User: The target is a bacterial YdhG-like domain-containing protein: MPSQRINQLLEDIQFLNPAHFELLQGVRKLVLELDRTMTEEVKYGGILFSANKAFCGIFAYSQHVSLEFSAGASLPDPHQILEGAGKLRRHIKLRSLPDAATKRVFEYLMAAYKMRAASA

The starting antibody Fv, numbered sequentially along each chain, is: VH: QVQLVQSGAEVKKPGSSVKVSCKASGGTFKLFIYSWVRQAPGQGLEYLGYIDDVDLETRYNQKFKGRVTITADKSTSTAYMELSSLRSEDTAVYYCARFYWGPDGDEQFDYWGQGTMVTVSS VL: DVVMTQSPLSLPVTLGQPASISCRSSQSLLDSFGYEPLYWFQQRPGQSPRRLIYKASNRVSGVPDRFSGSGSGTDFTLKISRVEAEDVGVYYCMQDLQDPYTFGQGTKLEIK

Structure prediction before any mutation:
Amino acid sequence: MPSQRINQLLEDIQFLNPAHFELLQGVRKLVLELDRTMTEEVKYGGILFSANKAFCGIFAYSQHVSLEFSAGASLPDPHQILEGAGKLRRHIKLRSLPDAATKRVFEYLMAAYKMRAASA
Amino acid sequence: QVQLVQSGAEVKKPGSSVKVSCKASGGTFKLFIYSWVRQAPGQGLEYLGYIDDVDLETRYNQKFKGRVTITADKSTSTAYMELSSLRSEDTAVYYCARFYWGPDGDEQFDYWGQGTMVTVSS
Amino acid sequence: DVVMTQSPLSLPVTLGQPASISCRSSQSLLDSFGYEPLYWFQQRPGQSPRRLIYKASNRVSGVPDRFSGSGSGTDFTLKISRVEAEDVGVYYCMQDLQDPYTFGQGTKLEIK
Repeated sequence: MPSQRINQLLEDIQFLNPAHFELLQGVRKLVLELDRTMTEEVKYGGILFSANKAFCGIFAYSQHVSLEFSAGASLPDPHQILEGAGKLRRHIKLRSLPDAATKRVFEYLMAAYKMRAASA
Repeated sequence: QVQLVQSGAEVKKPGSSVKVSCKASGGTFKLFIYSWVRQAPGQGLEYLGYIDDVDLETRYNQKFKGRVTITADKSTSTAYMELSSLRSEDTAVYYCARFYWGPDGDEQFDYWGQGTMVTVSS
Repeated sequence: DVVMTQSPLSLPVTLGQPASISCRSSQSLLDSFGYEPLYWFQQRPGQSPRRLIYKASNRVSGVPDRFSGSGSGTDFTLKISRVEAEDVGVYYCMQDLQDPYTFGQGTKLEIK
């Protein structure tokens, strides 16, 4: 596991924006709870997650934390939460911990995870 | 503010080696890569390779395999690039760059040294 | 090696007018997470390069919003909505999907 790079990223996030640190860590915990084999890598300034296959990423941008789904265009979006216009990716922008519940983050994570497993 | 200061210009003969240093000062952000890029006079940019400051892993452009060595000394915050078996076509400005991948550090996304002119002539 | 091909190589532009630079890769830059690690750099005369765009369309903080990146797969574009005098220089695209990271040939932007 590249835990040293993850830890250094988290330290930088905490230094720059403690609120985004808490938010990212909260979402990260939800992602890791989906699958014991979930792996993490630092890329593009965020954390990318895989469980055998690419799954999602979390990015702490200057104004928000973004949860980005690798195959988000194929996700059901019954609450019209997903943003993005690309061929594959969709994202959820989060500005505070209550946003994770309000925007149904765990529901979308579960759906994305199940869909990833089905395509295997 | 992070500053990258490179060693001075060098004039070398074909077949010799050159070692360019790149010292980082200022700033406390970590999670970066020291990259080396060169630019021949009037030409475009060419990537040589990098070293990851966290685990000291290196990647090299295979065009230079066997001739380029990139190292770093974390205690002095200095990266090094050594190019051996120099040829006249290696005449170029050599840049080091420190890419910061920080989350809210987009304004500190990359830092470049001033460049080191290496002239290879007989 | 992934070959990056820019066009045009020389771009004279009238102040205040838009500019557009194309970059084509010899293979798709789409990674397994759905990102394209495509970057745009600017090198002003006599200066070191600086990064403008990462992940094909993400502007680096501090870069004016008149710069925008777009594209996917093998075709990418850098646009400047209104060219200013300070925009003179050479622009490079770069990929870091595969070793070695490779640059396009450069596009020299000049005020005509």

Expert: All structures and binding effects here are presumably reasonable computational guesses, not measurements.

User: Should the first step, light-chain Y35L, count as a gain of binding?

Expert: No, it is predicted to lose a great deal. Leucine still meets target Y44 and R89, but gives up tyrosine's contact with F59 and hydrogen bond to E68. The site probably needs the ring's reach and its hydroxyl.

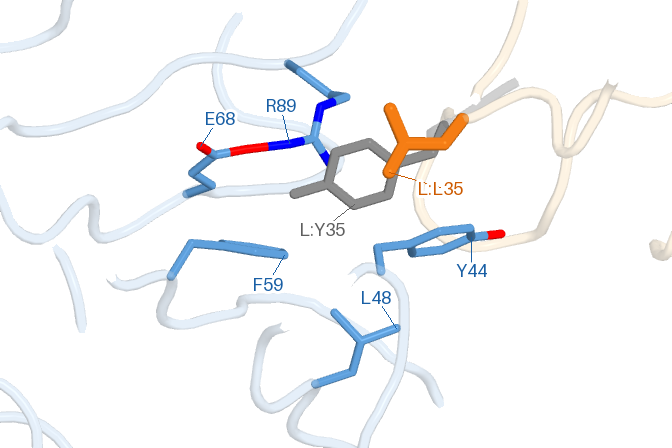
Light-chain Y35L, with the old side chain gray, the new one orange, and target residues including Y44, E68 and R89 blue. Only one of the repeated predictions is pictured each time, with dashes for its possible hydrogen bonds; the description keeps to bonds found in a majority of the models.

User: Is binding better after light-chain D31W, or not?

Expert: It is predicted to be far worse. Tryptophan trades a hydrogen bond to target Y44 for packing against K43, Y44, L48 and F59, while light-chain G34 loses its backbone bond to target R89. Added bulk apparently cannot replace those polar links.

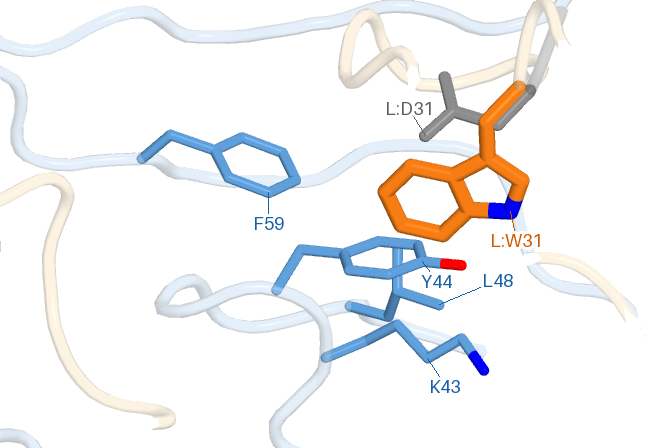
Light-chain D31W by target K43, Y44, L48 and F59, with the old binder overlaid on the new pose.

User: Does heavy-chain D52S bind less or more avidly than the current lead?

Expert: More avidly, by prediction, so it becomes the current lead. Serine gives up aspartate's salt bridge and only grazes target R5, but heavy-chain D55 and E57 both pair with that arginine instead. Thinning this acidic cluster may let R5 settle more favorably.

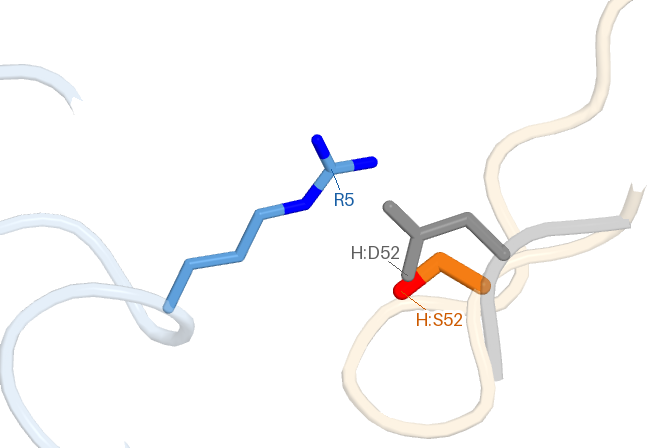
Heavy-chain D52S beside target R5.

User: Is heavy-chain K30S with G102S a gain?

Expert: No, predicted binding falls. S30 hydrogen-bonds to target Q8 where lysine packs, and S102 loses glycine's faint contact with target L9 and G45. Despite new contacts nearby, heavy-chain L31 leaves target R5 and Q8, and heavy-chain Y100 loses its bond to target D12. Neither swap can be blamed alone.

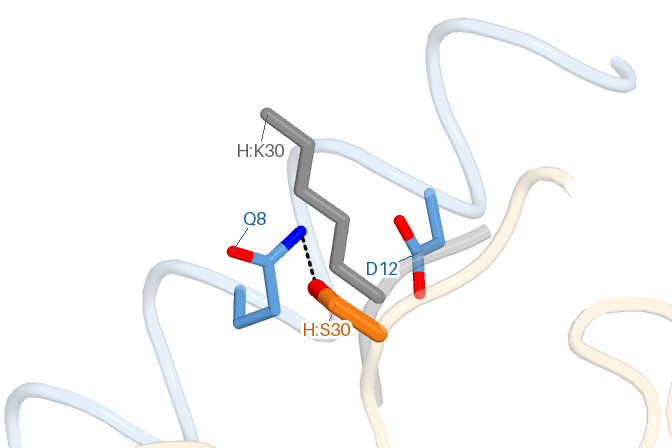
Heavy-chain K30S beside target Q8 and D12.

User: Is binding better after light-chain P37F?

Expert: No, it is expected to be far worse. Proline rests against target Y44, whereas the variant cannot be placed reliably. Phenylalanine may crowd that tyrosine or reshape the antibody loop.

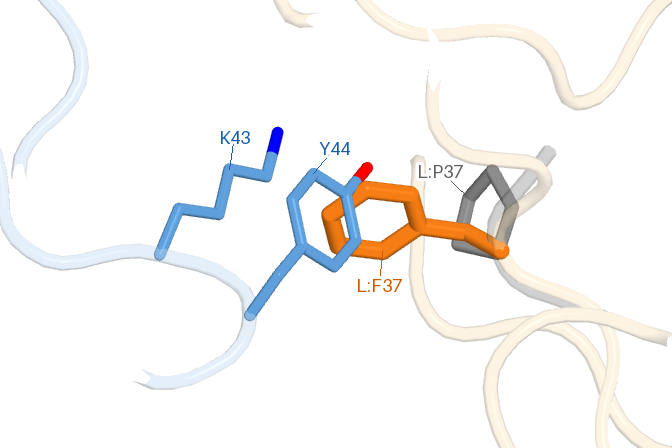
Light-chain P37F, overlaid on the earlier pose, near target K43 and Y44.

User: Does heavy-chain L31M with G105A bind less or more avidly?

Expert: About equally, as modelled, so the current lead stays. Methionine keeps leucine's packing on target R5, Q8 and L9, but the backbone bond to D12 goes. Where glycine only brushes target S62, alanine meets G45, F59 and Y61 and bonds to A60's backbone. Gains and losses may cancel.

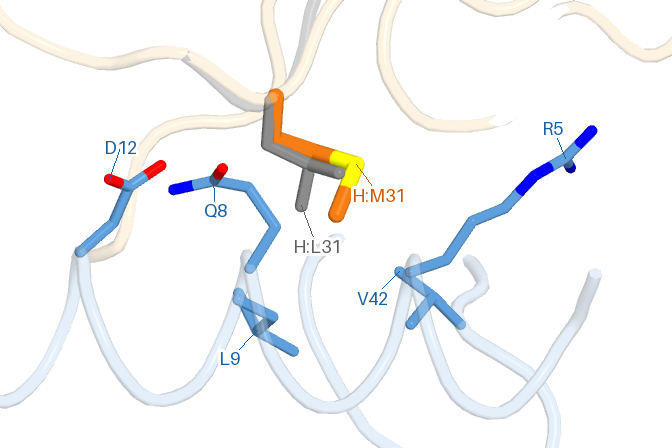
Heavy-chain L31M among target R5, Q8, L9 and D12.

User: Should light-chain K55N count as a gain?

Expert: No, the predicted loss is large. Lysine lies against target Y44, and the variant has no dependable pose. Asparagine is perhaps too short and polar to cover that ring.

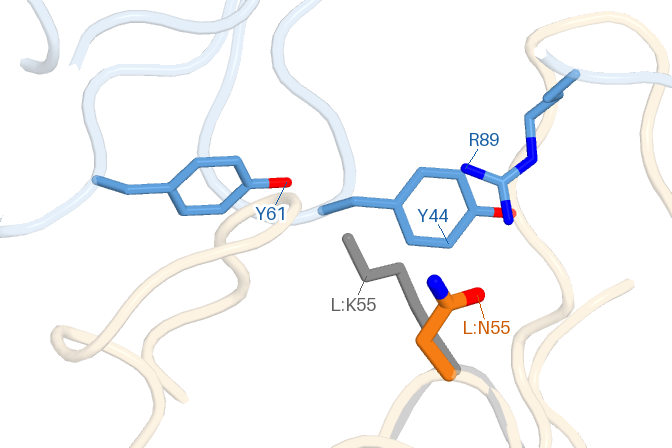
Light-chain K55N, overlaid on the earlier pose, near target Y44, Y61 and R89.

User: Is binding better with heavy-chain L31G plus light-chain F33L?

Expert: No, far worse in the prediction, with no trustworthy placement. Glycine removes the side chain covering target R5, Q8 and L9, while leucine replaces the ring against target L48, F49 and A54. Either loss of packing could be responsible.

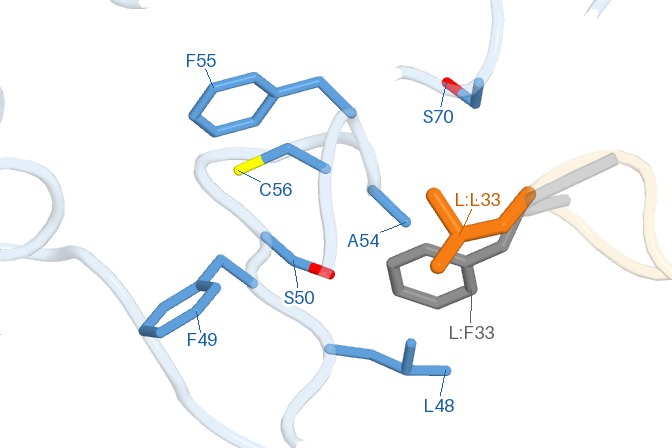
Light-chain F33L near target L48, F49, A54 and S70.

User: Does heavy-chain K30V plus light-chain F33P bind less or more avidly?

Expert: Far less avidly, by prediction, and its contacts are uncertain. In the current lead, lysine touches target Q8, while phenylalanine covers the hydrophobic patch and bonds through its backbone to target S70. Proline could disrupt both of the latter, but its effect is not isolated.

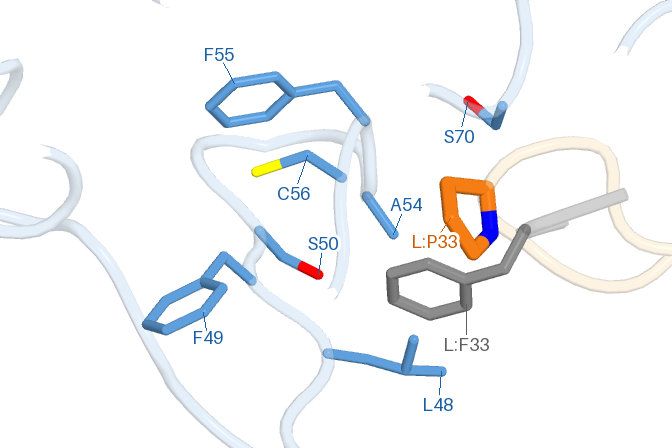
Light-chain F33P near target L48, F49, A54 and S70.

User: Is heavy-chain D104A a gain-of-binding variant?

Expert: No, predicted binding is about unchanged, and the swap is not kept. Both residues lean on target Y61, suggesting that the charge adds little.

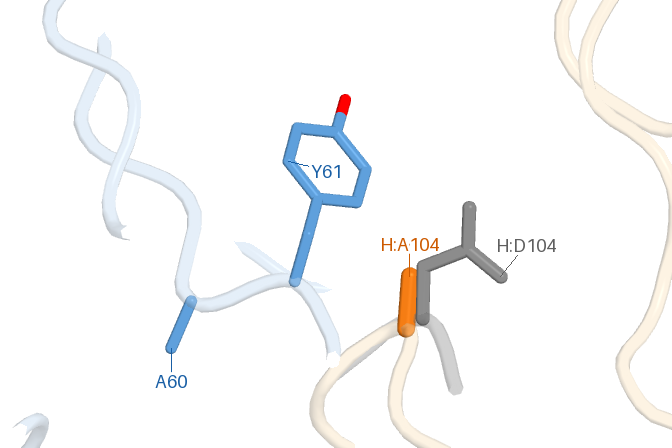
Heavy-chain D104A beside target A60 and Y61.

User: Is binding better after heavy-chain D55Y with light-chain D31L, or not?

Expert: It is computed to be far worse, with no reliable pose. The swaps remove the carboxylates that form a salt bridge with target R5 and a hydrogen bond with Y44, respectively. Either or both may matter.

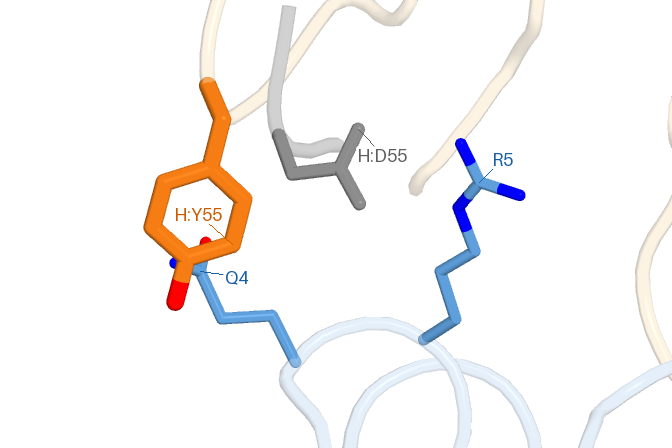
Heavy-chain D55Y, overlaid on the earlier pose, near target Q4 and R5.

User: Does heavy-chain S52D with Y100A bind less or more avidly?

Expert: About equally in the prediction, so the current lead stands. D52 reclaims target R5 from heavy-chain D55 and E57, and alanine drops tyrosine's packing and hydrogen bond with target D12. The contacts do not explain why this costs so little while undoing a favorable swap.

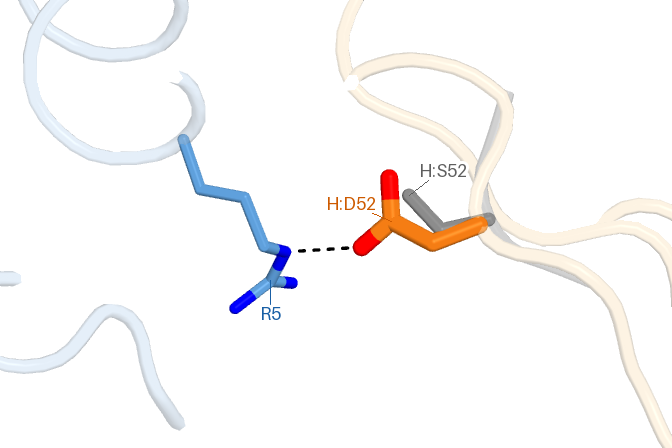
Heavy-chain S52D beside target R5.

User: Should heavy-chain F29L count as a gain?

Expert: Yes, it gains predicted binding and is carried forward. Leucine touches the same helical target residues as phenylalanine: D12, F15 and L16. It may fit more comfortably, though the contacts reveal no cause.

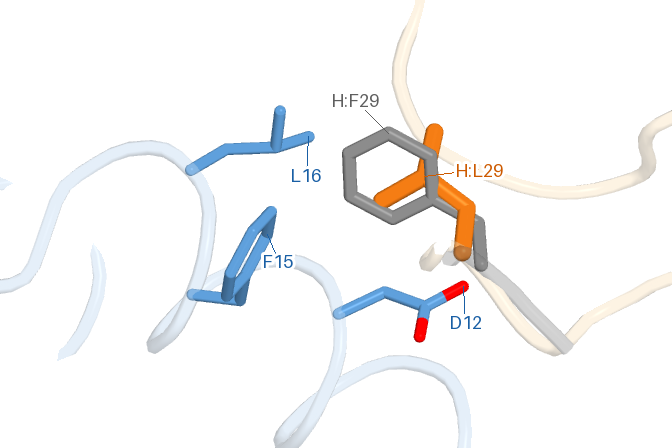
Heavy-chain F29L against target D12, F15 and L16.

User: Is binding better after heavy-chain L29I with light-chain S32F?

Expert: No, this step is modelled as far worse, and the pose is uncertain. Isoleucine changes the branching against target D12, F15 and L16, while phenylalanine adds bulk where serine just skims target A54 and S70. Either could spoil the fit.

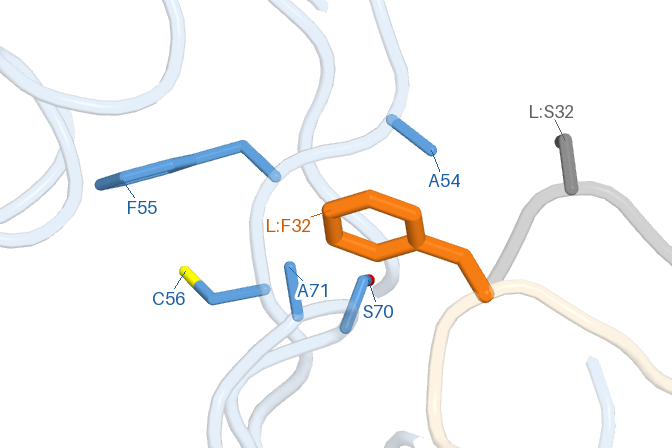
Light-chain S32F, overlaid on the earlier pose, near target A54 and S70.

User: Does light-chain F33K bind less or more avidly?

Expert: Far less avidly, by prediction, with no convincing placement. Phenylalanine sits against target L48, F49 and A54, a nonpolar patch probably ill suited to charged lysine. Here, changing this position alone is enough for the loss.

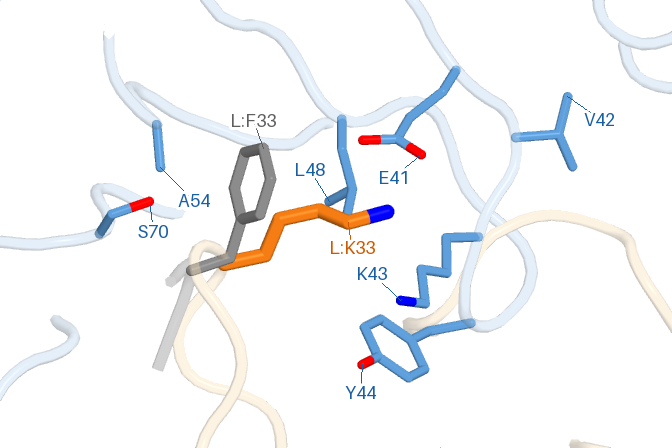
Light-chain F33K, overlaid on the earlier pose, near target K43, L48, A54 and S70.

User: Is heavy-chain P103I with D104Q a gain?

Expert: Yes, predicted binding improves, and both swaps join the current lead. Proline contacts target L9, I13 and L16, whereas isoleucine lies on G45, F59 and Y61. Glutamine leaves aspartate's place at target Y61 and grazes L16. Heavy-chain W101 and G105 gain backbone bonds to target G45 and S62, respectively. The loop seems to reseat, and the credit belongs to the pair.

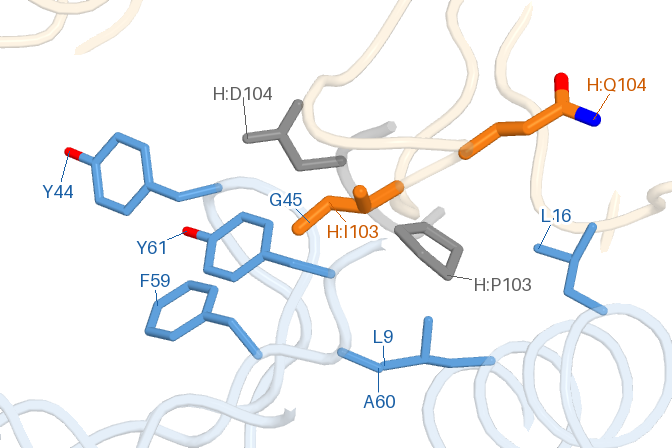
Heavy-chain P103I and D104Q among target L9, L16, G45, F59 and Y61.

User: Which design ranks highest overall?

Expert: The one carrying heavy-chain F29L, D52S, P103I and D104Q, predicted to bind far better than the start: VH: QVQLVQSGAEVKKPGSSVKVSCKASGGTLKLFIYSWVRQAPGQGLEYLGYISDVDLETRYNQKFKGRVTITADKSTSTAYMELSSLRSEDTAVYYCARFYWGIQGDEQFDYWGQGTMVTVSS VL: DVVMTQSPLSLPVTLGQPASISCRSSQSLLDSFGYEPLYWFQQRPGQSPRRLIYKASNRVSGVPDRFSGSGSGTDFTLKISRVEAEDVGVYYCMQDLQDPYTFGQGTKLEIK

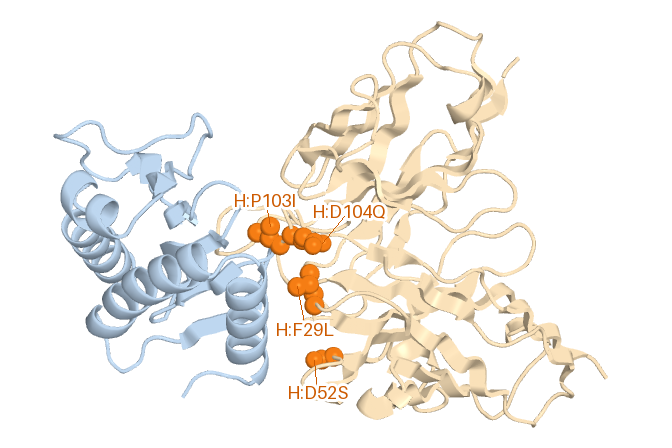
The final complex, with the target pale blue, the antibody pale orange and side chains differing from the start as orange spheres.

User: What does this target want from a binder?

Expert: Along the target's helical surface, the predictions favor leucine at heavy-chain 29, supported by packing from heavy-chain K30 and L31. Near target R5, they favor a small serine at heavy-chain 52, with acids at 55 and 57 making the salt bridges. They also favor heavy-chain I103 paired with Q104, placing a hydrophobic side chain on target F59 and Y61.

In the light-chain loops, they favor keeping D31 for its hydrogen bond to target Y44, along with P37 and K55. Light-chain F33 should stay aromatic by target L48, and light-chain Y35 should keep its hydroxyl for target E68. They argue against bulk at light-chain 31 or 37, lysine at 33, and shorter side chains at 35 or 55. Extra contacts alone do not ensure better predicted binding.